# Swapping residues in an antibody Fv against a peptidase A2 domain-containing protein

Our target is a peptidase A2 domain-containing protein from Lachnospiraceae.

Target sequence: MKQYNVPMELMGNILMLDVSLWSKKVNRFRNMMLVFDTGASVTTISKDILYQLGYDISSAKKTRITTASGIAYVDIVTIEKIKIGELIIENLEVYAHSFPEESFSVGVIGLNLMIDFNVLLDFQNRQIIWKEY

Starting Fv, numbered sequentially along each chain: VH: EVKLDETGGGLVQPGRPMKLSCVASGFKFSWYSMNWVRQSPEKGLEWVAQIQPKVLSYETYYSDSVKGRFTISRDDSKSSVYLQMNNLRVEDMGIYYCTGSTKDRDYWGQGTSVTVSS VL: DVVMTQTPLSLPVSLGDQASISCRSSQSYLPGGRPIKVRWYLQKPGQSPKVLIYKNTYRESGVPDRFSGSGSGTDFTLKISRVEAEDLGVYFCSQTHDGRRTFGGGTKLEIK

Every structure and outcome here is a computed prediction, not a laboratory measurement.

## VH S57I

We begin with VH S57I in CDR-H2, where the serine rests against target N31 and hydrogen-bonds to its backbone. Looking at this swap, the predicted binding verdict is favorable. Isoleucine gives up the hydrogen bond but spreads across target N31, M32 and M33, so the extra nonpolar contact probably outweighs the loss. This candidate becomes the parent sequence, the one we build on.

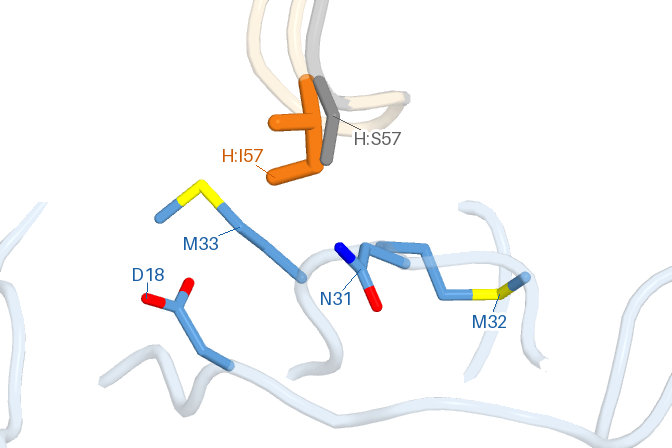
VH S57I, with the old side chain gray, the new one orange, and target D18, N31, M32 and M33 blue. Throughout, dashed lines are the polar contacts of just the one model drawn; a bond that most other predictions lack is treated as absent in the text.

## VH W31Y

VH W31Y replaces a CDR-H1 tryptophan lying against target E102, S103 and F104. Under this swap, predicted binding is essentially unaffected. Tyrosine keeps target E102 and F104 but loses S103, while VH Y32 gains a hydrogen bond to target E102. A smaller aromatic ring seems adequate, though we keep the tryptophan.

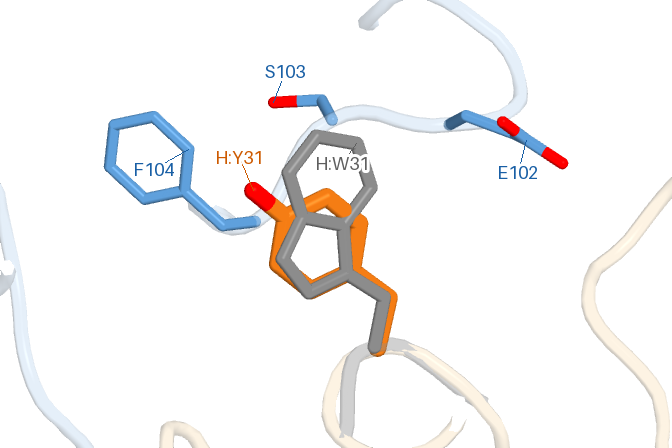
VH W31Y beside target E102, S103 and F104.

## VH V55D

Now consider VH V55D. This CDR-H2 valine nestles among target M11, M33 and F104, and its backbone hydrogen-bonds to that of M33. The verdict is greatly reduced predicted binding. The candidate cannot be placed reliably on the target; a plausible cause is the cost of burying a charge among hydrophobic side chains.

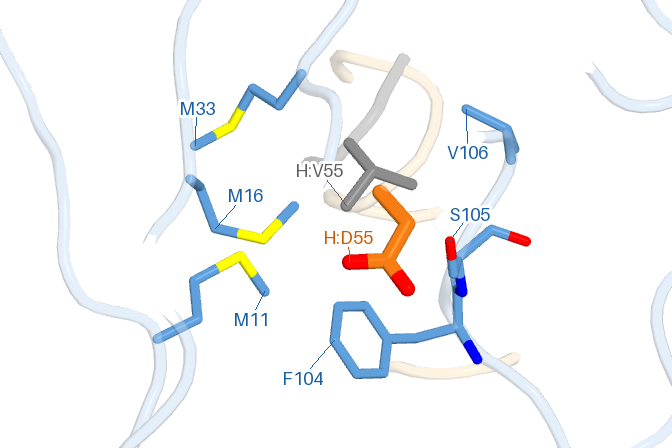
VH V55D laid onto the parent's pose, with target M11, M16, M33, F104, S105 and V106.

## VH K54P + VH L56S + VH K103L

This candidate combines VH K54P + VH L56S + VH K103L. In CDR-H2, K54 forms a salt bridge with target E9 and touches target M33, while VH L56 meets target I49 and V106. In CDR-H3, K103 grazes target D48 and F99.

The modelled affinity falls far behind that of the parent sequence, and no dependable pose emerges. Lost charges, lost hydrophobic bulk or proline's backbone constraint could each contribute.

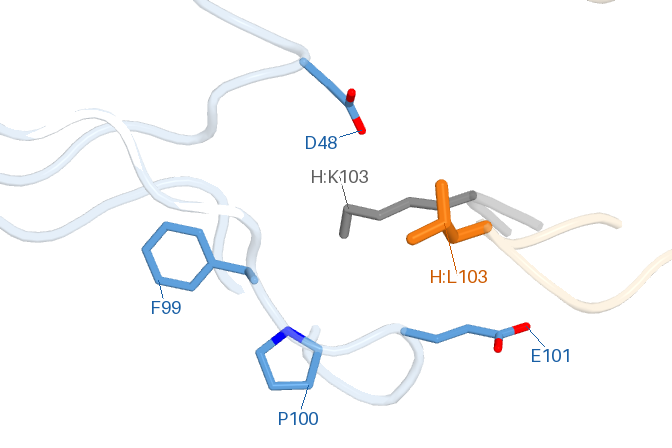
VH K103L laid onto the parent's pose, with target D48, F99, P100 and E101.

## VL P31D

In CDR-L1, VL P31D replaces a proline that only brushes target Y51. With this variant, predicted affinity rises above the parent's. Aspartate lies against target K25 and forms a salt bridge, the likely source of the gain. VH Y32 also hydrogen-bonds to target E102, though that brings no net benefit in VH W31Y. We carry the aspartate forward.

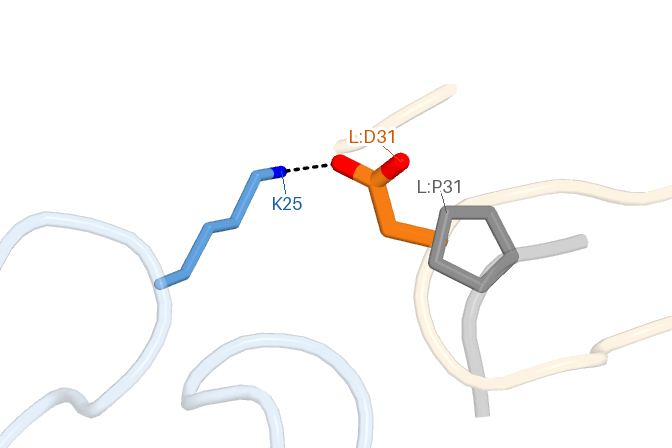
VL P31D beside target K25.

## VH K103I

VH K103I changes just the CDR-H3 lysine, which lightly touches target D48, F99 and E101. Looking at this swap, the computed binding verdict is strongly unfavorable. With no trustworthy pose we can only infer why: a positive, flexible side chain probably suits those acidic neighbors better than a branched hydrocarbon does.

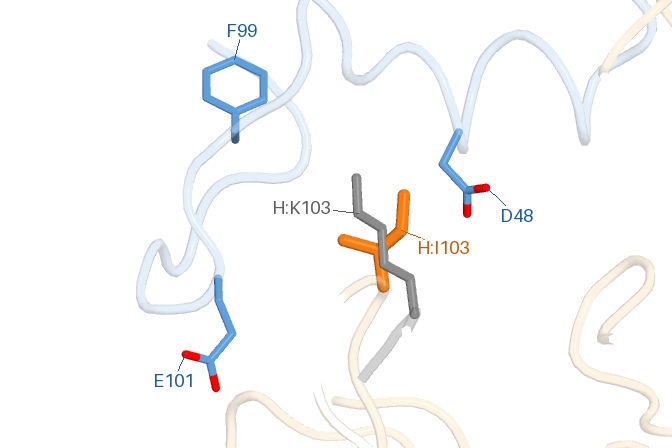
VH K103I with target D48, F99 and E101.

## VH K103V

VH K103V puts a smaller residue in place of that same lysine near target D48, F99 and E101. Under this swap, predicted binding is worse. Valine only skims target D48, and contacts shift elsewhere: VH W31 trades target E102 for M11 and I14, and VH V55 trades target F104 for V106. As with leucine and isoleucine, the missing charge may be the problem. Lysine stays.

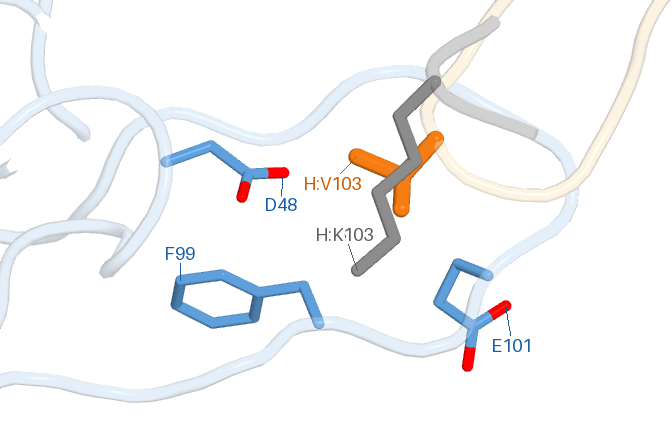
VH K103V with target D48, F99 and E101.

## VH R105G

VH R105G removes a CDR-H3 arginine whose backbone hydrogen-bonds to target E101. The verdict is reduced binding in the prediction. Glycine makes no lasting contact, and VH W31 slides from target E102 and S103 toward M11 and I14, although VL R34 gains a salt bridge with target D48. Glycine may leave the loop too flexible to hold its place, so we retain arginine.

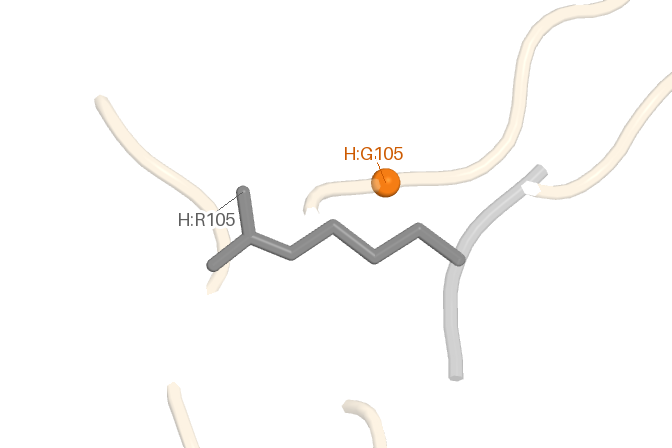
VH R105G, with the old binder laid onto the new pose.

## VH T102S

VH T102S trims a methyl group from a CDR-H3 threonine that scarcely reaches target E101. The affinity predicted for this candidate exceeds that of the parent sequence. Serine hydrogen-bonds to target E101, as does the VH K103 backbone, while VH Y32 loses its bond to target E102. Perhaps the smaller residue lets the loop settle closer. This is our new parent.

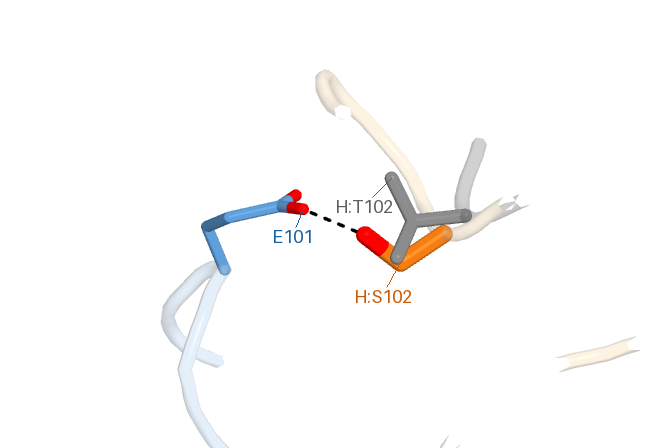
VH T102S beside target E101.

## VH D104G + VL R34I + VL D98S

Next comes VH D104G + VL R34I + VL D98S. VH D104 makes a backbone hydrogen bond to target E101, despite their like charges. VL R34 leans on target Y51, and VL D98, in CDR-L3, forms a salt bridge with target K25.

With this variant, computed affinity drops far below the parent's. Isoleucine still meets target Y51, but serine loses K25. The hydrogen bonds from VH positions 102 to 104 to target E101 vanish, though VH K103 gains one to the target S103 backbone. These losses seem to outweigh any relief of repulsion, but we cannot single out one swap.

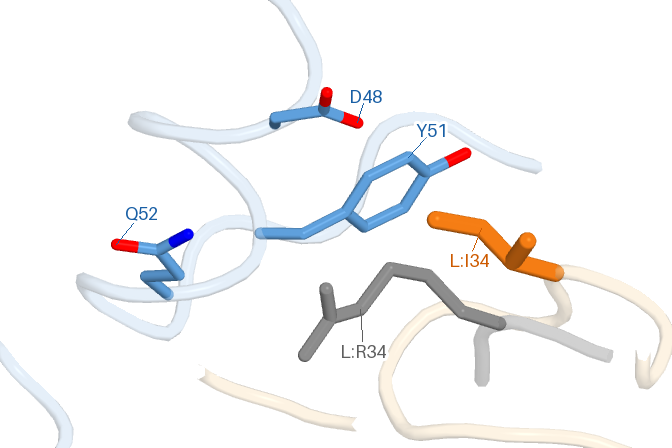
VL R34I with target D48, Y51 and Q52.

## VH D106E + VL Y29K + VL K37Y

VH D106E + VL Y29K + VL K37Y alters CDR-H3 and CDR-L1 residues that have no persistent contact with the target. Looking at the combination, the predicted binding verdict is favorable.

The new residues make no lasting contact either. VH K103 gains a hydrogen bond to the target S103 backbone, while it and VH S102 lose theirs to target E101. The contacts do not explain the gain, which may be indirect. All three swaps join the parent sequence.

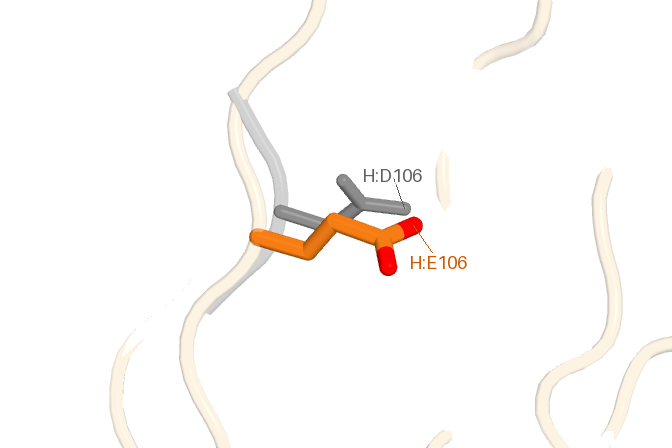
VH D106E, with no target residue close enough to draw.

## VL R101K

VL R101K exchanges a CDR-L3 arginine that has no regular partner on the target. Under this swap, modelled binding is about the same. Lysine keeps the charge and likewise finds no partner, which probably explains it. The parent stands.

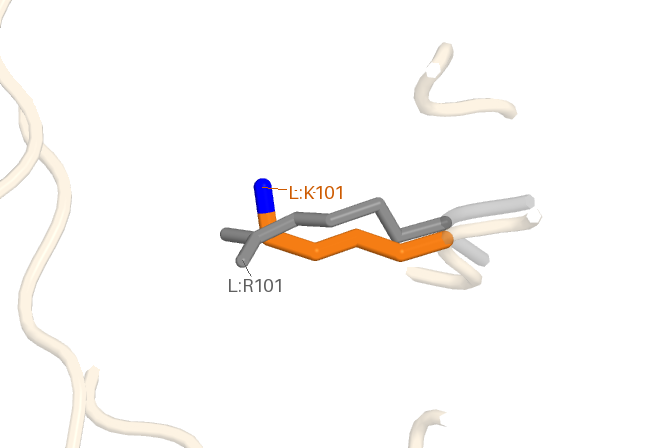
VL R101K, with no target residue close enough to draw.

## VH W31N + VH R105F + VL D31N

Now take VH W31N + VH R105F + VL D31N. The tryptophan covers target E102, S103 and F104; the arginine touches target E101 and bonds to it through its own backbone; the aspartate pairs with target K25.

The verdict is sharply reduced predicted binding. VH N31 keeps only target F104, VH F105 loses the hydrogen bond, and VL N31 touches target K25 without a salt bridge. VL R34 also loses a bridge to target D48, though VH S102 and K103 regain their bonds to target E101. Lost aromatic surface and lost charge pairing may share the blame.

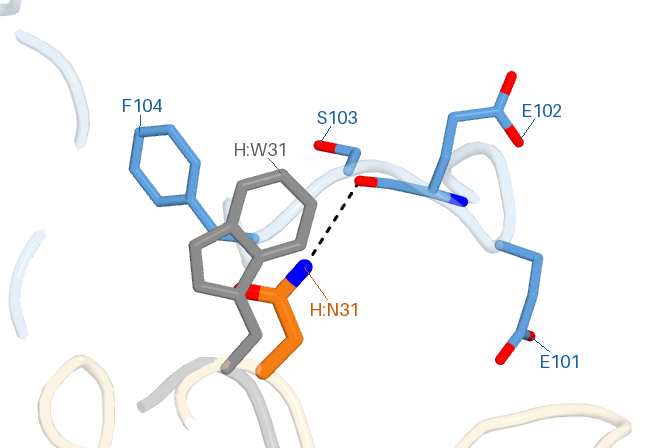
VH W31N with target E101, E102, S103 and F104.

## VH E59L

VH E59L replaces a CDR-H2 glutamate that forms a salt bridge with target R30. The expected affinity trails that of the parent sequence. Leucine hardly reaches that arginine, and a new hydrogen bond to it from VH Q52 apparently cannot replace the charge pair. We keep glutamate.

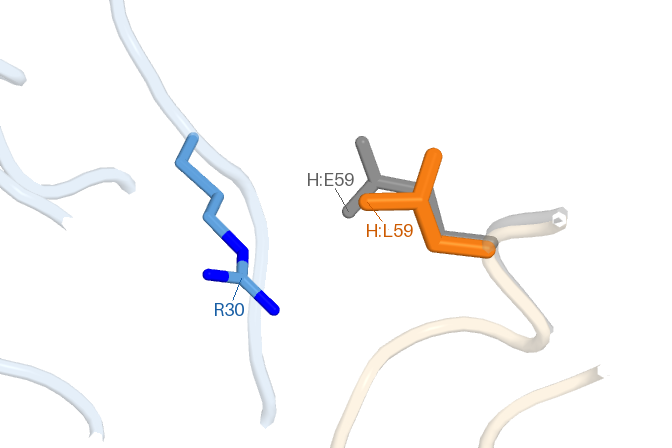
VH E59L beside target R30.

## VL G33S

VL G33S adds a side chain at a CDR-L1 glycine in faint contact with target Y51 and S58. With this variant, predicted affinity roughly matches the parent's. Serine meets target Y51 and D56 and hydrogen-bonds to the target Y55 backbone, but VL R34 loses its salt bridge with target D48. Gains and losses may cancel, and glycine stays.

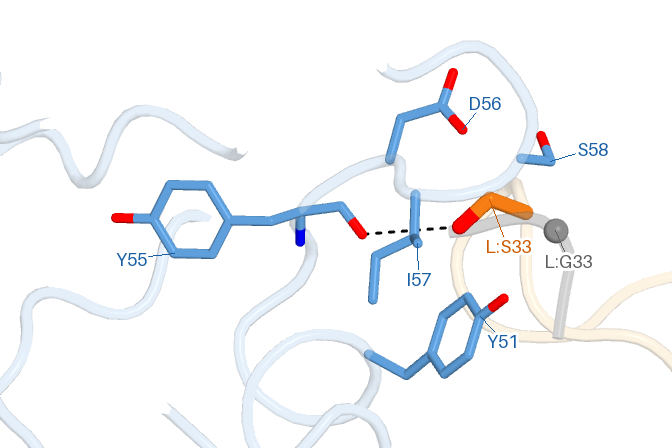
VL G33S with target Y51, Y55, D56, I57 and S58.

## VH V55L

VH V55L enlarges the valine seated among target M11, M33 and F104. Looking at this swap, the predicted binding verdict is strongly unfavorable. Leucine keeps target M33, backbone bond included, but loses M11 and F104, while VH W31 loses target E102 and S103. Taken with the aspartate result, this suggests a site selective for shape as well as hydrophobicity.

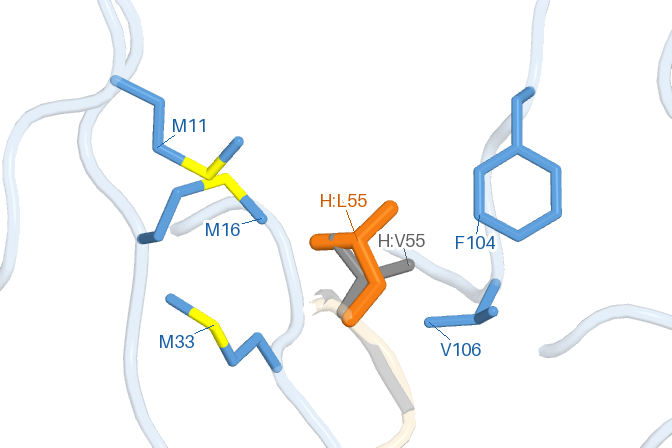
VH V55L with target M11, M16, M33, F104 and V106.

## VL R34S

VL R34S shortens the CDR-L1 arginine that pairs with target D48 and rests on target Y51. Under this swap, computed binding is worse. Serine still touches the tyrosine, so the lost salt bridge is a likely cause, though VH R105 also loses its backbone bond to target E101.

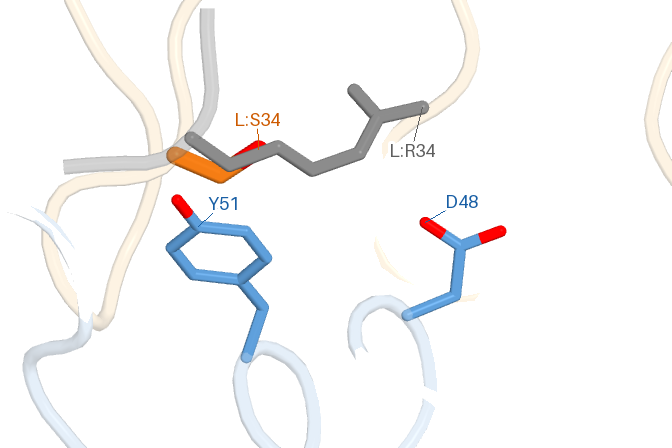
VL R34S with target D48 and Y51.

## VH S57I + VH T102S + VH D106E + VL Y29K + VL P31D + VL K37Y

These swaps make up the best design, which is predicted to bind far better than the start and has a confidently modelled interface.

Final sequence: VH: EVKLDETGGGLVQPGRPMKLSCVASGFKFSWYSMNWVRQSPEKGLEWVAQIQPKVLIYETYYSDSVKGRFTISRDDSKSSVYLQMNNLRVEDMGIYYCTGSSKDREYWGQGTSVTVSS VL: DVVMTQTPLSLPVSLGDQASISCRSSQSKLDGGRPIYVRWYLQKPGQSPKVLIYKNTYRESGVPDRFSGSGSGTDFTLKISRVEAEDLGVYFCSQTHDGRRTFGGGTKLEIK

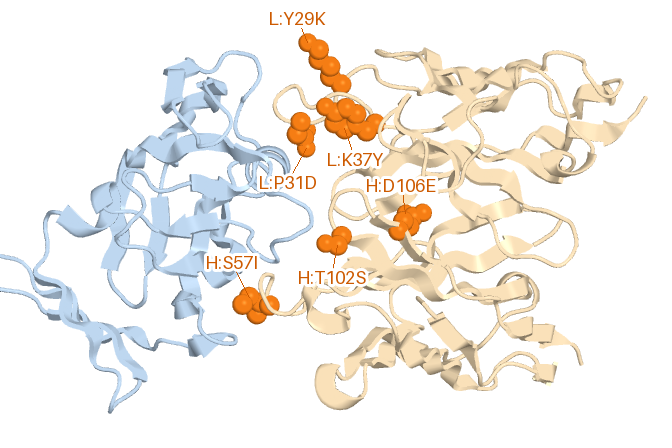
The whole final complex, with the target pale blue, the binder pale orange and side chains that differ from the start as orange spheres.

So what does this target want? Around target M11, M33 and F104, the predictions favor well-fitted nonpolar contact: valine at VH 55, isoleucine at VH 57, and tryptophan or tyrosine at VH 31. VH L56 extends that contact to target I49 and V106, though it is never tested alone.

They also favor complementary charges: VH E59 for target R30, VL D31 for target K25, and VL R34 for target D48. VH K54 with target E9 and VL D98 with target K25 fit the pattern, on evidence from combined swaps only. Near target E101, they favor a polar CDR-H3, with serine at VH 102, lysine at VH 103 and arginine at VH 105.

The predictions argue against negative charge or extra bulk at VH 55, aliphatic residues at VH 103, glycine at VH 105, and giving up those salt bridges.